A lysine on one strand of the target, an RNA-binding protein from Bacteroidota, offers its positive charge to both chains of an antibody Fv. Around it lie other strand residues, short loops and a stretch of helix.

Target sequence: MTKRENDSFSIEDLMQNFIKENNLSKGMQKIKVEETWTKMMGPGVANHTTSVKLQNKTLIVQLKSSVLREELSYGKEKIIKLMNEELGSSVISKLMLV

Starting design: VH: QVQLQESGPGLVKPSETLSLTCTVSGFSMDNTFIHWVRQAPGKGLEWLGVINDQGNAEYNTPFTSRLTISVDTSKNQFSLKLSSVTAADTAVYYCARDDDDALEHWGQGTLVTVSS VL: EIVLTQSPDFQSVTPKEKVTITCRASQSVDDLLHWYQQKPDQSPKLLIKHESTLASGIPSRFSGSGSGTDFTLTINSLEAEDAATYYCQQSFGGPETFGQGTKLEIK

Predicted complex (target, then binder):
């Protein structure tokens, strides 16, 4: 393996390392997660979303529709996978629909 | 040093509300998840729900209409209320602290008997 | 809801033997599978977290393995103090669930 594989780090990777090393605001990671939820889930789900918060590795999403909570509960694993893919790392391990 | 202690009345009459308190110490309430778990005599463990320090709670499906879990961070207390109890709700009730998704610390449990 | 099925329900075991307890999930729980030991009249005690990570203070004769849906708790060289009921628990899905338990007795 060559030196160039290590030199391919993206600016996003450097930003995440910087946040970890300086223990900077979890709010920056939180904002990215909230934006990703809105982007990935689309306007129908986003219009019923009243809060998106990340606590540790648990994504807590408040939905104003009990029908929507039930529908999304069947797809939690897929939602977590898609969100982590868009975020570029395993940021989320659990989803709470509240 | 991490401690959780359940407290509440040991006897509750059928149809009334079971109320329990979990008092915690030895850790920061920030980013805390507390779970409630019960165990009927001679039976297995049954997960009831979880709450974080912000009051966001999730309940096990059969309990969604009867169970309320709450938090008072100023008192280091978590509370459980279970309404319309029957003999089937007789159990030892535990609170437990989530640490990286595992229930690392448990209270000693409190037995609640539902009987007239 | 994710159902966790343990096997066996009950096992009587001779000291020094290797004991294997299995936990099968009705759907993938990734590595969010944990093992607890409970002795009579005591609170459950965490043994293994995230399928294979030994909890603090737990003897090395305990180990966990598996992934996704099939998980195993192993006790290498059983001791008398290991007589207890063992539970698996998944923390992936809400509701979280426990297996039905495996009671381990000493012959």
């Amino acid at each position: 393996m060559t030196k160039r594989e290590n030199d391919s780090f993206s600016i996003e990777d450097l930003m995440q390392n910087f946040i970890k090393e300086n223990n900077l605001s979890k709010g920056m990671q939180k904002i990215k997660v909230e934006e990703t939820w809105t982007k990935m889930m689309g306007p129908g789900v986003a219009n019923h979303t009243t809060s998106v918060k990340l606590q540790n590795k648990t994504l807590i999403v408040q939905l104003k529709s009990s029908v929507l909570r039930e529908e999304l509960s069947y797809g939690k694993e897929k939602i977590i996978k898609l969100m982590n893919e868009e975020l570029g790392s395993s940021v989320i391990s659990k989803l709470m629909l509240v | 040093q991490v401690q959780l202690q359940e407290s509440g009345p040991g006897l509750v009459k059928p149809s009334e509300t079971l109320s329990l308190t979990c008092t915690v110490s030895g850790f920061s309430m920030d980013n805390t998840f507390i779970h409630w778990v019960r165990q009927a005599p001679g039976k297995g463990l049954e997960w009831l729900g979880v709450i974080n320090d912000q009051g966001n709670a999730e309940y096990n499906t059969p309990f969604t209409s009867r169970l309320t879990i709450s938090v008072d961070t100023s008192k280091n207390q978590f509370s459980l209320k279970l309404s319309s109890v029957t003999a089937a709700d007789t159990a030892v009730y535990y609170c437990a602290r989530d640490d990286d998704d595992a229930l690392e610390h448990w209270g000693q449990g409190t037995l609640v008997t539902v009987s007239s | 809801e994710i159902v966790l099925t343990q096997s066996p329900d009950f096992q009587s075991v001779t000291p020094k033997e290797k004991v294997t307890i299995t936990c099968r999930a009705s759907q993938s729980v990734d590595d969010l599978l944990h093992w607890y030991q409970q002795k009579p009249d005591q609170s459950p005690k965490l043994l293994i977290k995230h399928e294979s990570t030994l909890a603090s203070g737990i003897p090395s004769r305990f180990s966990g393995s598996g992934s996704g849906t099939d998980f195993t708790l192993t006790i290498n060289s059983l001791e008398a103090e290991d007589a207890a009921t063992y539970y698996c628990q998944q923390s992936f899905g809400g509701p979280e669930t426990f297996g039905q338990g495996t009671k381990l007795e000493i012959k």

That lysine is target K94, with residues numbered sequentially along each chain and not by an antibody scheme. At the start it forms salt bridges with heavy D101 and light E96. Heavy N31, F33, N52 and D53 gather around target Q55, while heavy E58 and light F92 meet the target's helix.

All structures and changes in binding described here are computed predictions, and none was measured at the bench. Each round makes one swap in the template, the best design so far.

Problem 1. What does heavy A57I, a larger hydrophobic side chain in CDR-H2, do?

Solution. Predicted affinity holds about steady, and the template stays. Alanine only grazes target M96 and V98, and isoleucine makes no firmer contact despite its extra carbons.

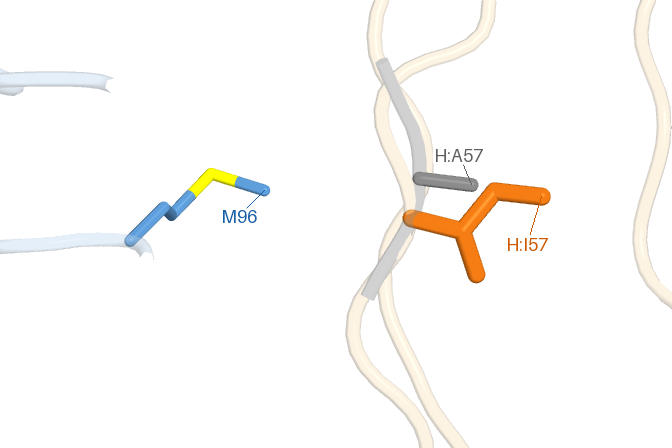
Heavy A57I beside target M96, with the old side chain gray, the new one orange and the target blue. Throughout, dashed lines are the polar contacts of just the one model drawn; the text follows the consensus of the predictions, so the two can differ.

Problem 2. Heavy D98E lengthens an acid in CDR-H3. How does it rank?

Solution. It ranks higher and becomes the template. Aspartate scarcely reaches target K94, whereas glutamate forms a salt bridge with it, probably because the extra methylene brings the charge within range. Meanwhile heavy D101 gives up its own bridge to that lysine, and heavy N31 gains a hydrogen bond to target Q55.

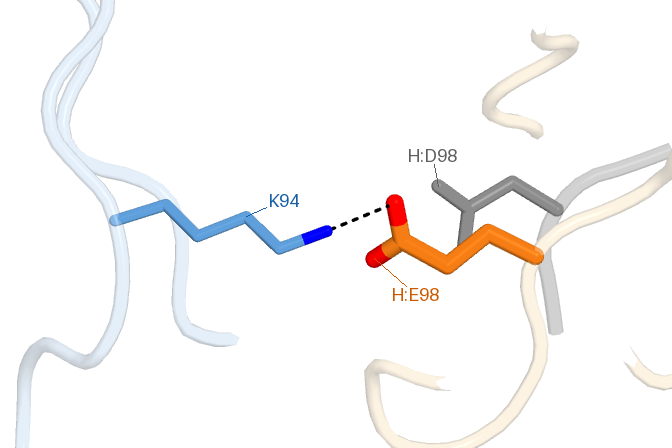
Heavy D98E with target K94.

Problem 3. What follows from the same lengthening further along CDR-H3, heavy D101E?

Solution. Predicted affinity rises, and the swap is carried forward. Either acid hydrogen-bonds to S93 in a target loop, and heavy N31 loses its hydrogen bond to target Q55, so the contacts do not explain the gain.

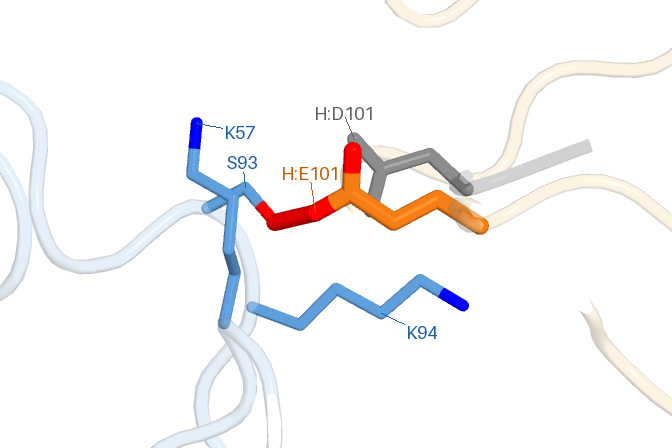
Heavy D101E with target K57, S93 and K94.

Problem 4. Heavy F33Y adds a hydroxyl to a CDR-H1 ring. What is the effect?

Solution. The design ranks far lower, so phenylalanine stays. In the template its ring lies against target Q55, T58, I60 and M96, a partly hydrophobic strand surface. With tyrosine, the complex cannot be modelled reliably. The hydroxyl may lack room or a polar partner, but there is no trustworthy structure to check this against.

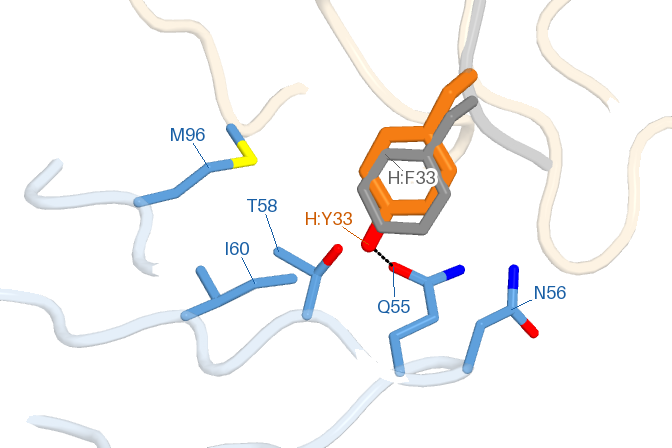
Heavy F33Y with target Q55, N56, T58, I60 and M96.

Problem 5. How does light F92N, from a ring to a small amide in CDR-L3, fare?

Solution. It ranks about level and is not kept. Asparagine rests against E77 on the target's helix, as phenylalanine does. Elsewhere, hydrogen bonds appear from heavy N31 to target Q55 and from heavy E58 to the backbone of target L97, and heavy E101 settles against target S93, all without a net gain.

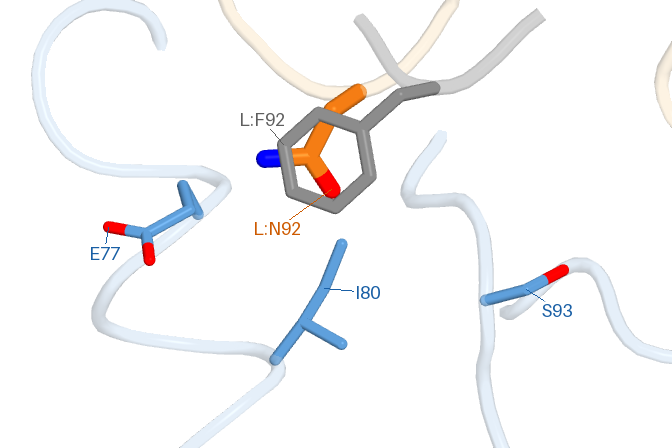
Light F92N with target E77, I80 and S93.

Problem 6. What about a positive charge at that position, light F92R?

Solution. Predicted affinity hardly moves, and the template keeps phenylalanine. Arginine lies against target E77 and adds a salt bridge to it. The cost of drawing both charges away from water may cancel their attraction.

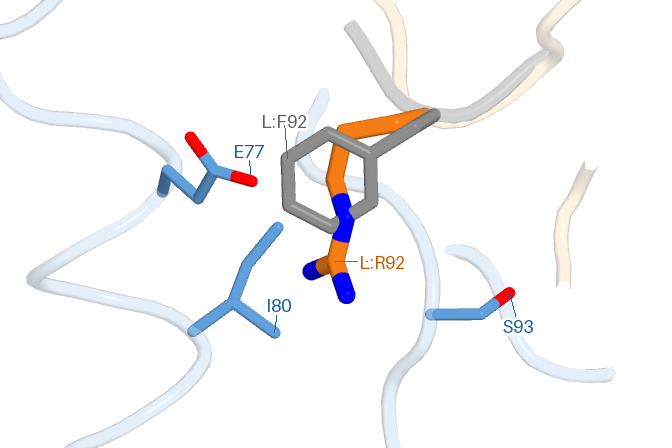
Light F92R with target E77, I80 and S93.

Problem 7. Light S28K places a positive charge in CDR-L1. What happens?

Solution. The swap is expected to neither help nor hurt, and is set aside. Serine and lysine alike only skim target E77, so the opposite charges form no salt bridge.

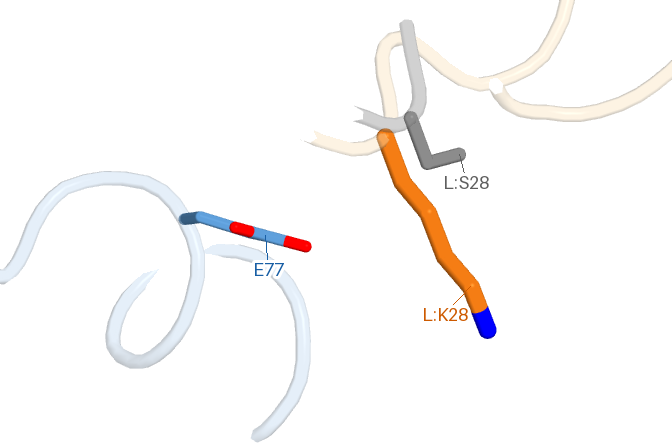
Light S28K with target E77.

Problem 8. Light P95M exchanges a CDR-L3 proline for a flexible side chain. Where does it rank?

Solution. Far higher, and it becomes the template. Proline has no lasting contact with the target and methionine merely brushes target K76, so the larger changes are in their neighbours. The backbone of light G93 now hydrogen-bonds to the backbones of target S93 and L95, and light F92 gains contact with target K81, although heavy F33 loses its packing against target I60. Proline restricts backbone geometry, and removing it plausibly lets the loop line up with the target's strand.

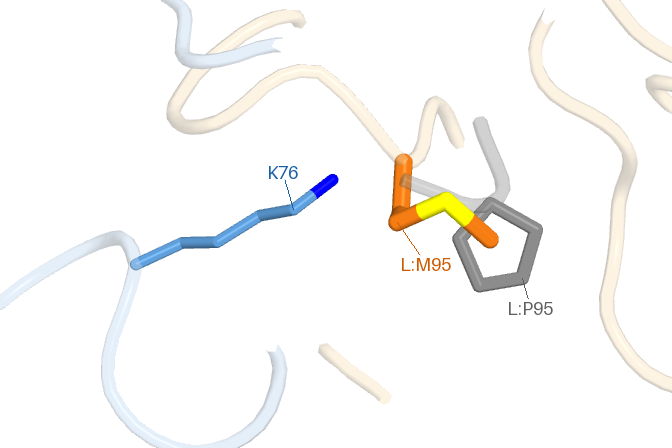
Light P95M with target K76.

Problem 9. On this template, what does the smaller hydrophobic residue of light F92V do?

Solution. Predicted affinity falls, and the swap is dropped. Phenylalanine now spans target E77, I80 and K81, while valine reaches only E77. Asparagine and arginine were tolerated when the ring had less contact to lose, which suggests that its value depends on how CDR-L3 sits. Neither is tested on this template, however.

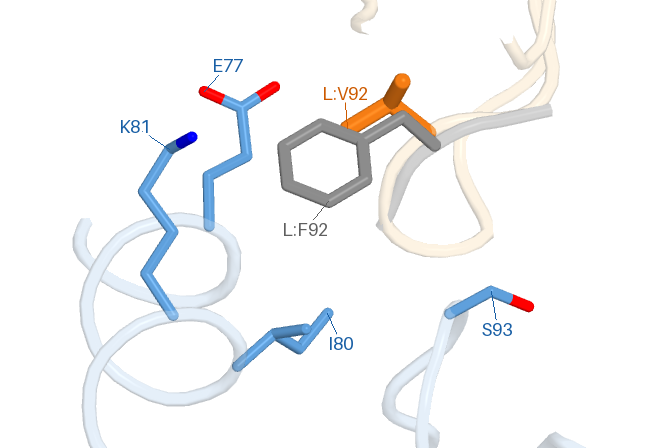
Light F92V with target E77, I80, K81 and S93.

Problem 10. Heavy Q54K brings a lysine into CDR-H2. How does the design respond?

Solution. Its rank is about the same, so the template stands. Glutamine has only a glancing contact with target K53, and lysine has no stable partner at all. Heavy E58 gains a hydrogen bond to the backbone of target L97, with no evident benefit.

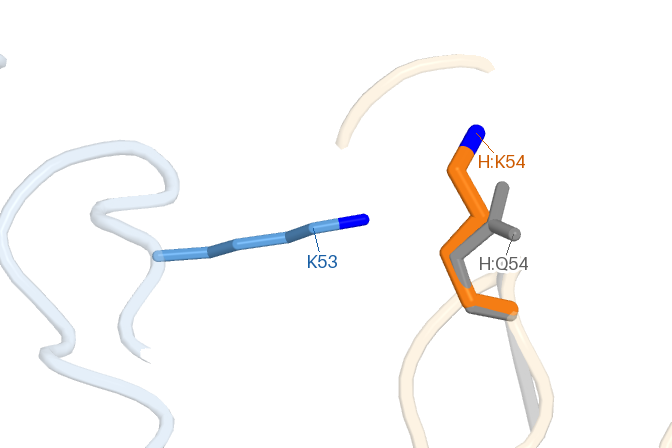
Heavy Q54K with target K53.

Problem 11. What comes of reversing a CDR-H3 charge with heavy E98R?

Solution. The swap is expected to hurt, and glutamate stays. Arginine finds a hydrogen bond to target T58, but it forfeits the salt bridge with target K94 and puts a positive charge beside that lysine. Together with the aspartate result, this suggests that the position needs both negative charge and reach.

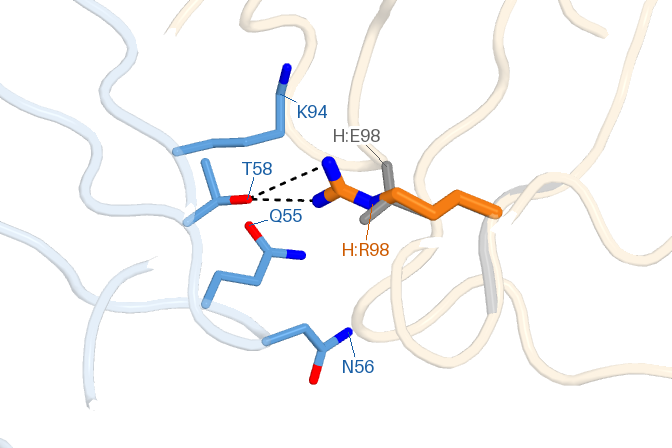
Heavy E98R with target Q55, N56, T58 and K94.

Problem 12. Heavy N56I makes a CDR-H2 position hydrophobic. What is the result?

Solution. Predicted affinity is essentially unchanged, as is the template. Asparagine sits at the fringe of target I60, M96 and V98, and isoleucine presses more closely on I60. That added packing is apparently too modest to matter.

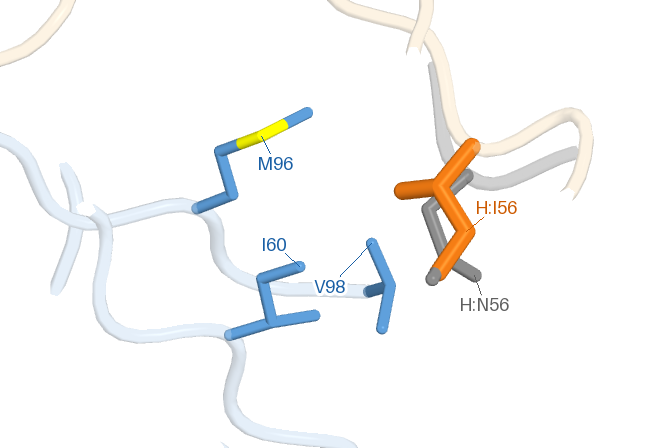
Heavy N56I with target I60, M96 and V98.

Problem 13. Heavy N52I makes the same exchange elsewhere in CDR-H2. How does it compare with the template?

Solution. It ranks far lower and is discarded. Asparagine hydrogen-bonds to target Q55, whereas isoleucine has no polar side-chain atoms and leans on target M96. The likely cause is that hydrophobic contact cannot replace a well-placed partner for the glutamine's amide.

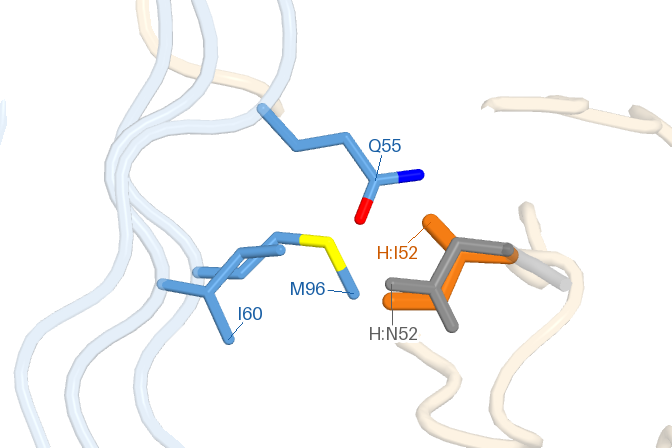
Heavy N52I with target Q55, I60 and M96.

Problem 14. Heavy E101D restores the starting residue in CDR-H3. What does that do now?

Solution. The two designs rank about equally, and glutamate is retained. Both acids lie against target K57, form a salt bridge with it and hydrogen-bond to target S93. The advantage of glutamate in round 3 may therefore depend on the rest of the design, which now includes light M95.

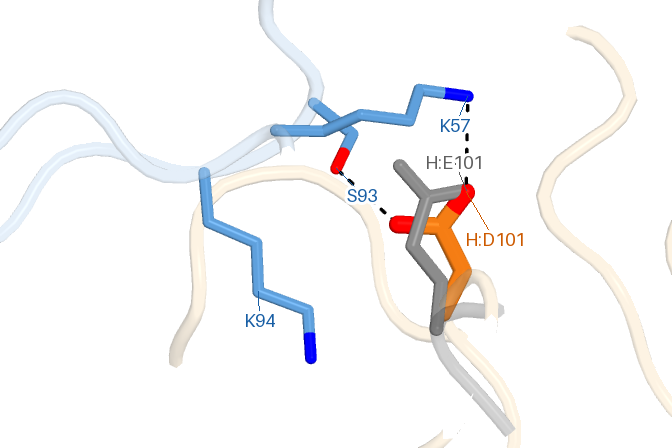
Heavy E101D with target K57, S93 and K94.

Problem 15. How does heavy H35Q, from one polar side chain to another in CDR-H1, fare?

Solution. No real change in affinity is predicted, so histidine stays. Both residues are on the margin of contact with target K94. The hydrogen bond from heavy E58 to the backbone of target L97 appears again, still without lifting the rank.

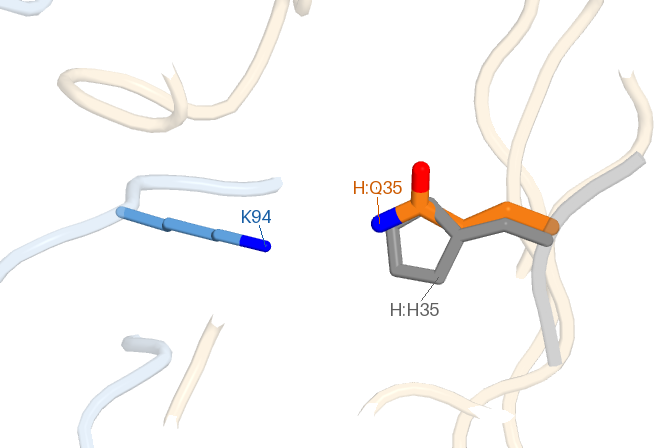
Heavy H35Q with target K94.

Problem 16. Heavy E58F trades a CDR-H2 acid for an aromatic ring. What is expected?

Solution. Predicted affinity falls, and the template keeps glutamate. The acid forms a salt bridge with K76 on the target's helix, while the ring only grazes target K76 and M96. The design seems to lose a charge pair and get little packing in return.

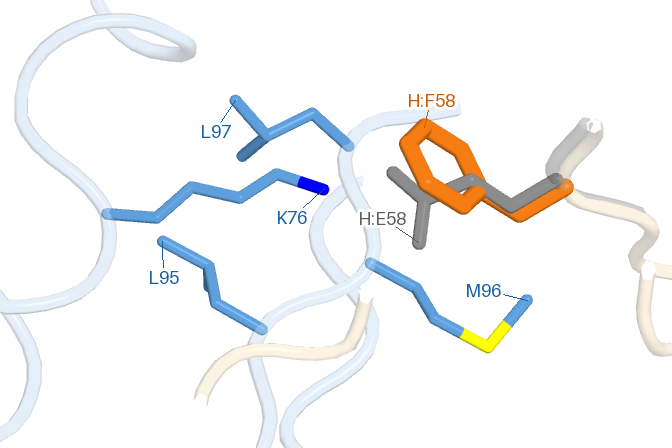
Heavy E58F with target K76, L95, M96 and L97.

Problem 17. Light G93K puts a long, charged side chain in CDR-L3. How does it rank?

Solution. It ranks far lower, and glycine remains. Glycine pairs its backbone with those of target S93 and L95. Lysine keeps the bond to target S93 and rests against target E77, but the bond to target L95 is gone. Glycine can adopt backbone angles and fit spaces that other residues cannot, and the full pairing may depend on this.

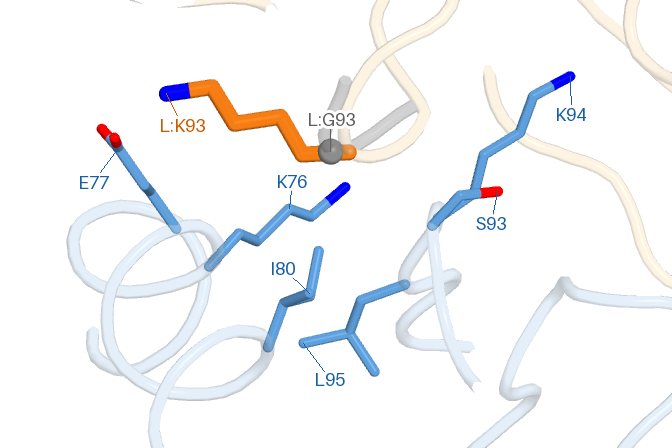
Light G93K with target K76, E77, I80, S93, K94 and L95.

The best design carries heavy D98E, heavy D101E and light P95M. It ranks far higher than the start, and its interface is predicted with confidence.

Final design: VH: QVQLQESGPGLVKPSETLSLTCTVSGFSMDNTFIHWVRQAPGKGLEWLGVINDQGNAEYNTPFTSRLTISVDTSKNQFSLKLSSVTAADTAVYYCAREDDEALEHWGQGTLVTVSS VL: EIVLTQSPDFQSVTPKEKVTITCRASQSVDDLLHWYQQKPDQSPKLLIKHESTLASGIPSRFSGSGSGTDFTLTINSLEAEDAATYYCQQSFGGMETFGQGTKLEIK

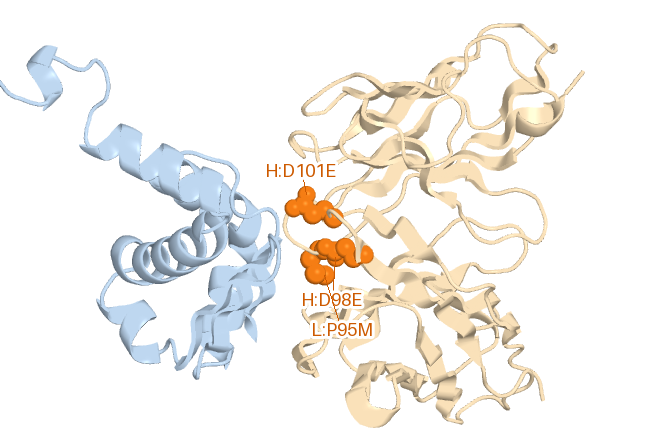
The whole final complex, with the target pale blue, the binder pale orange and the side chains that differ from the start as orange spheres.

Against this target, the predictions favor acids facing the lysines. Heavy E98 and light E96 pair with target K94, heavy E58 with target K76, and heavy E101 with target K57. Heavy 98 does best with the reach of glutamate, while either acid serves at heavy 101 in the final setting. Arginine at heavy 98 and phenylalanine at heavy 58 are expected to hurt.

Around target Q55, they favor an unsubstituted phenylalanine ring at heavy 33 and a hydrogen-bonding asparagine at heavy 52, alongside heavy N31 and D53. Tyrosine at heavy 33 or isoleucine at heavy 52 sharply lowers predicted affinity.

In CDR-L3, they favor a loop that can pair its backbone with target S93 and L95, with glycine at light 93 and methionine in place of proline at light 95. On that loop, phenylalanine at light 92 covers the target's helix better than valine, and lysine at light 93 is to be avoided. The swaps tried at the periphery, at heavy 35, 54, 56 and 57 and light 28, leave predicted affinity about where it was.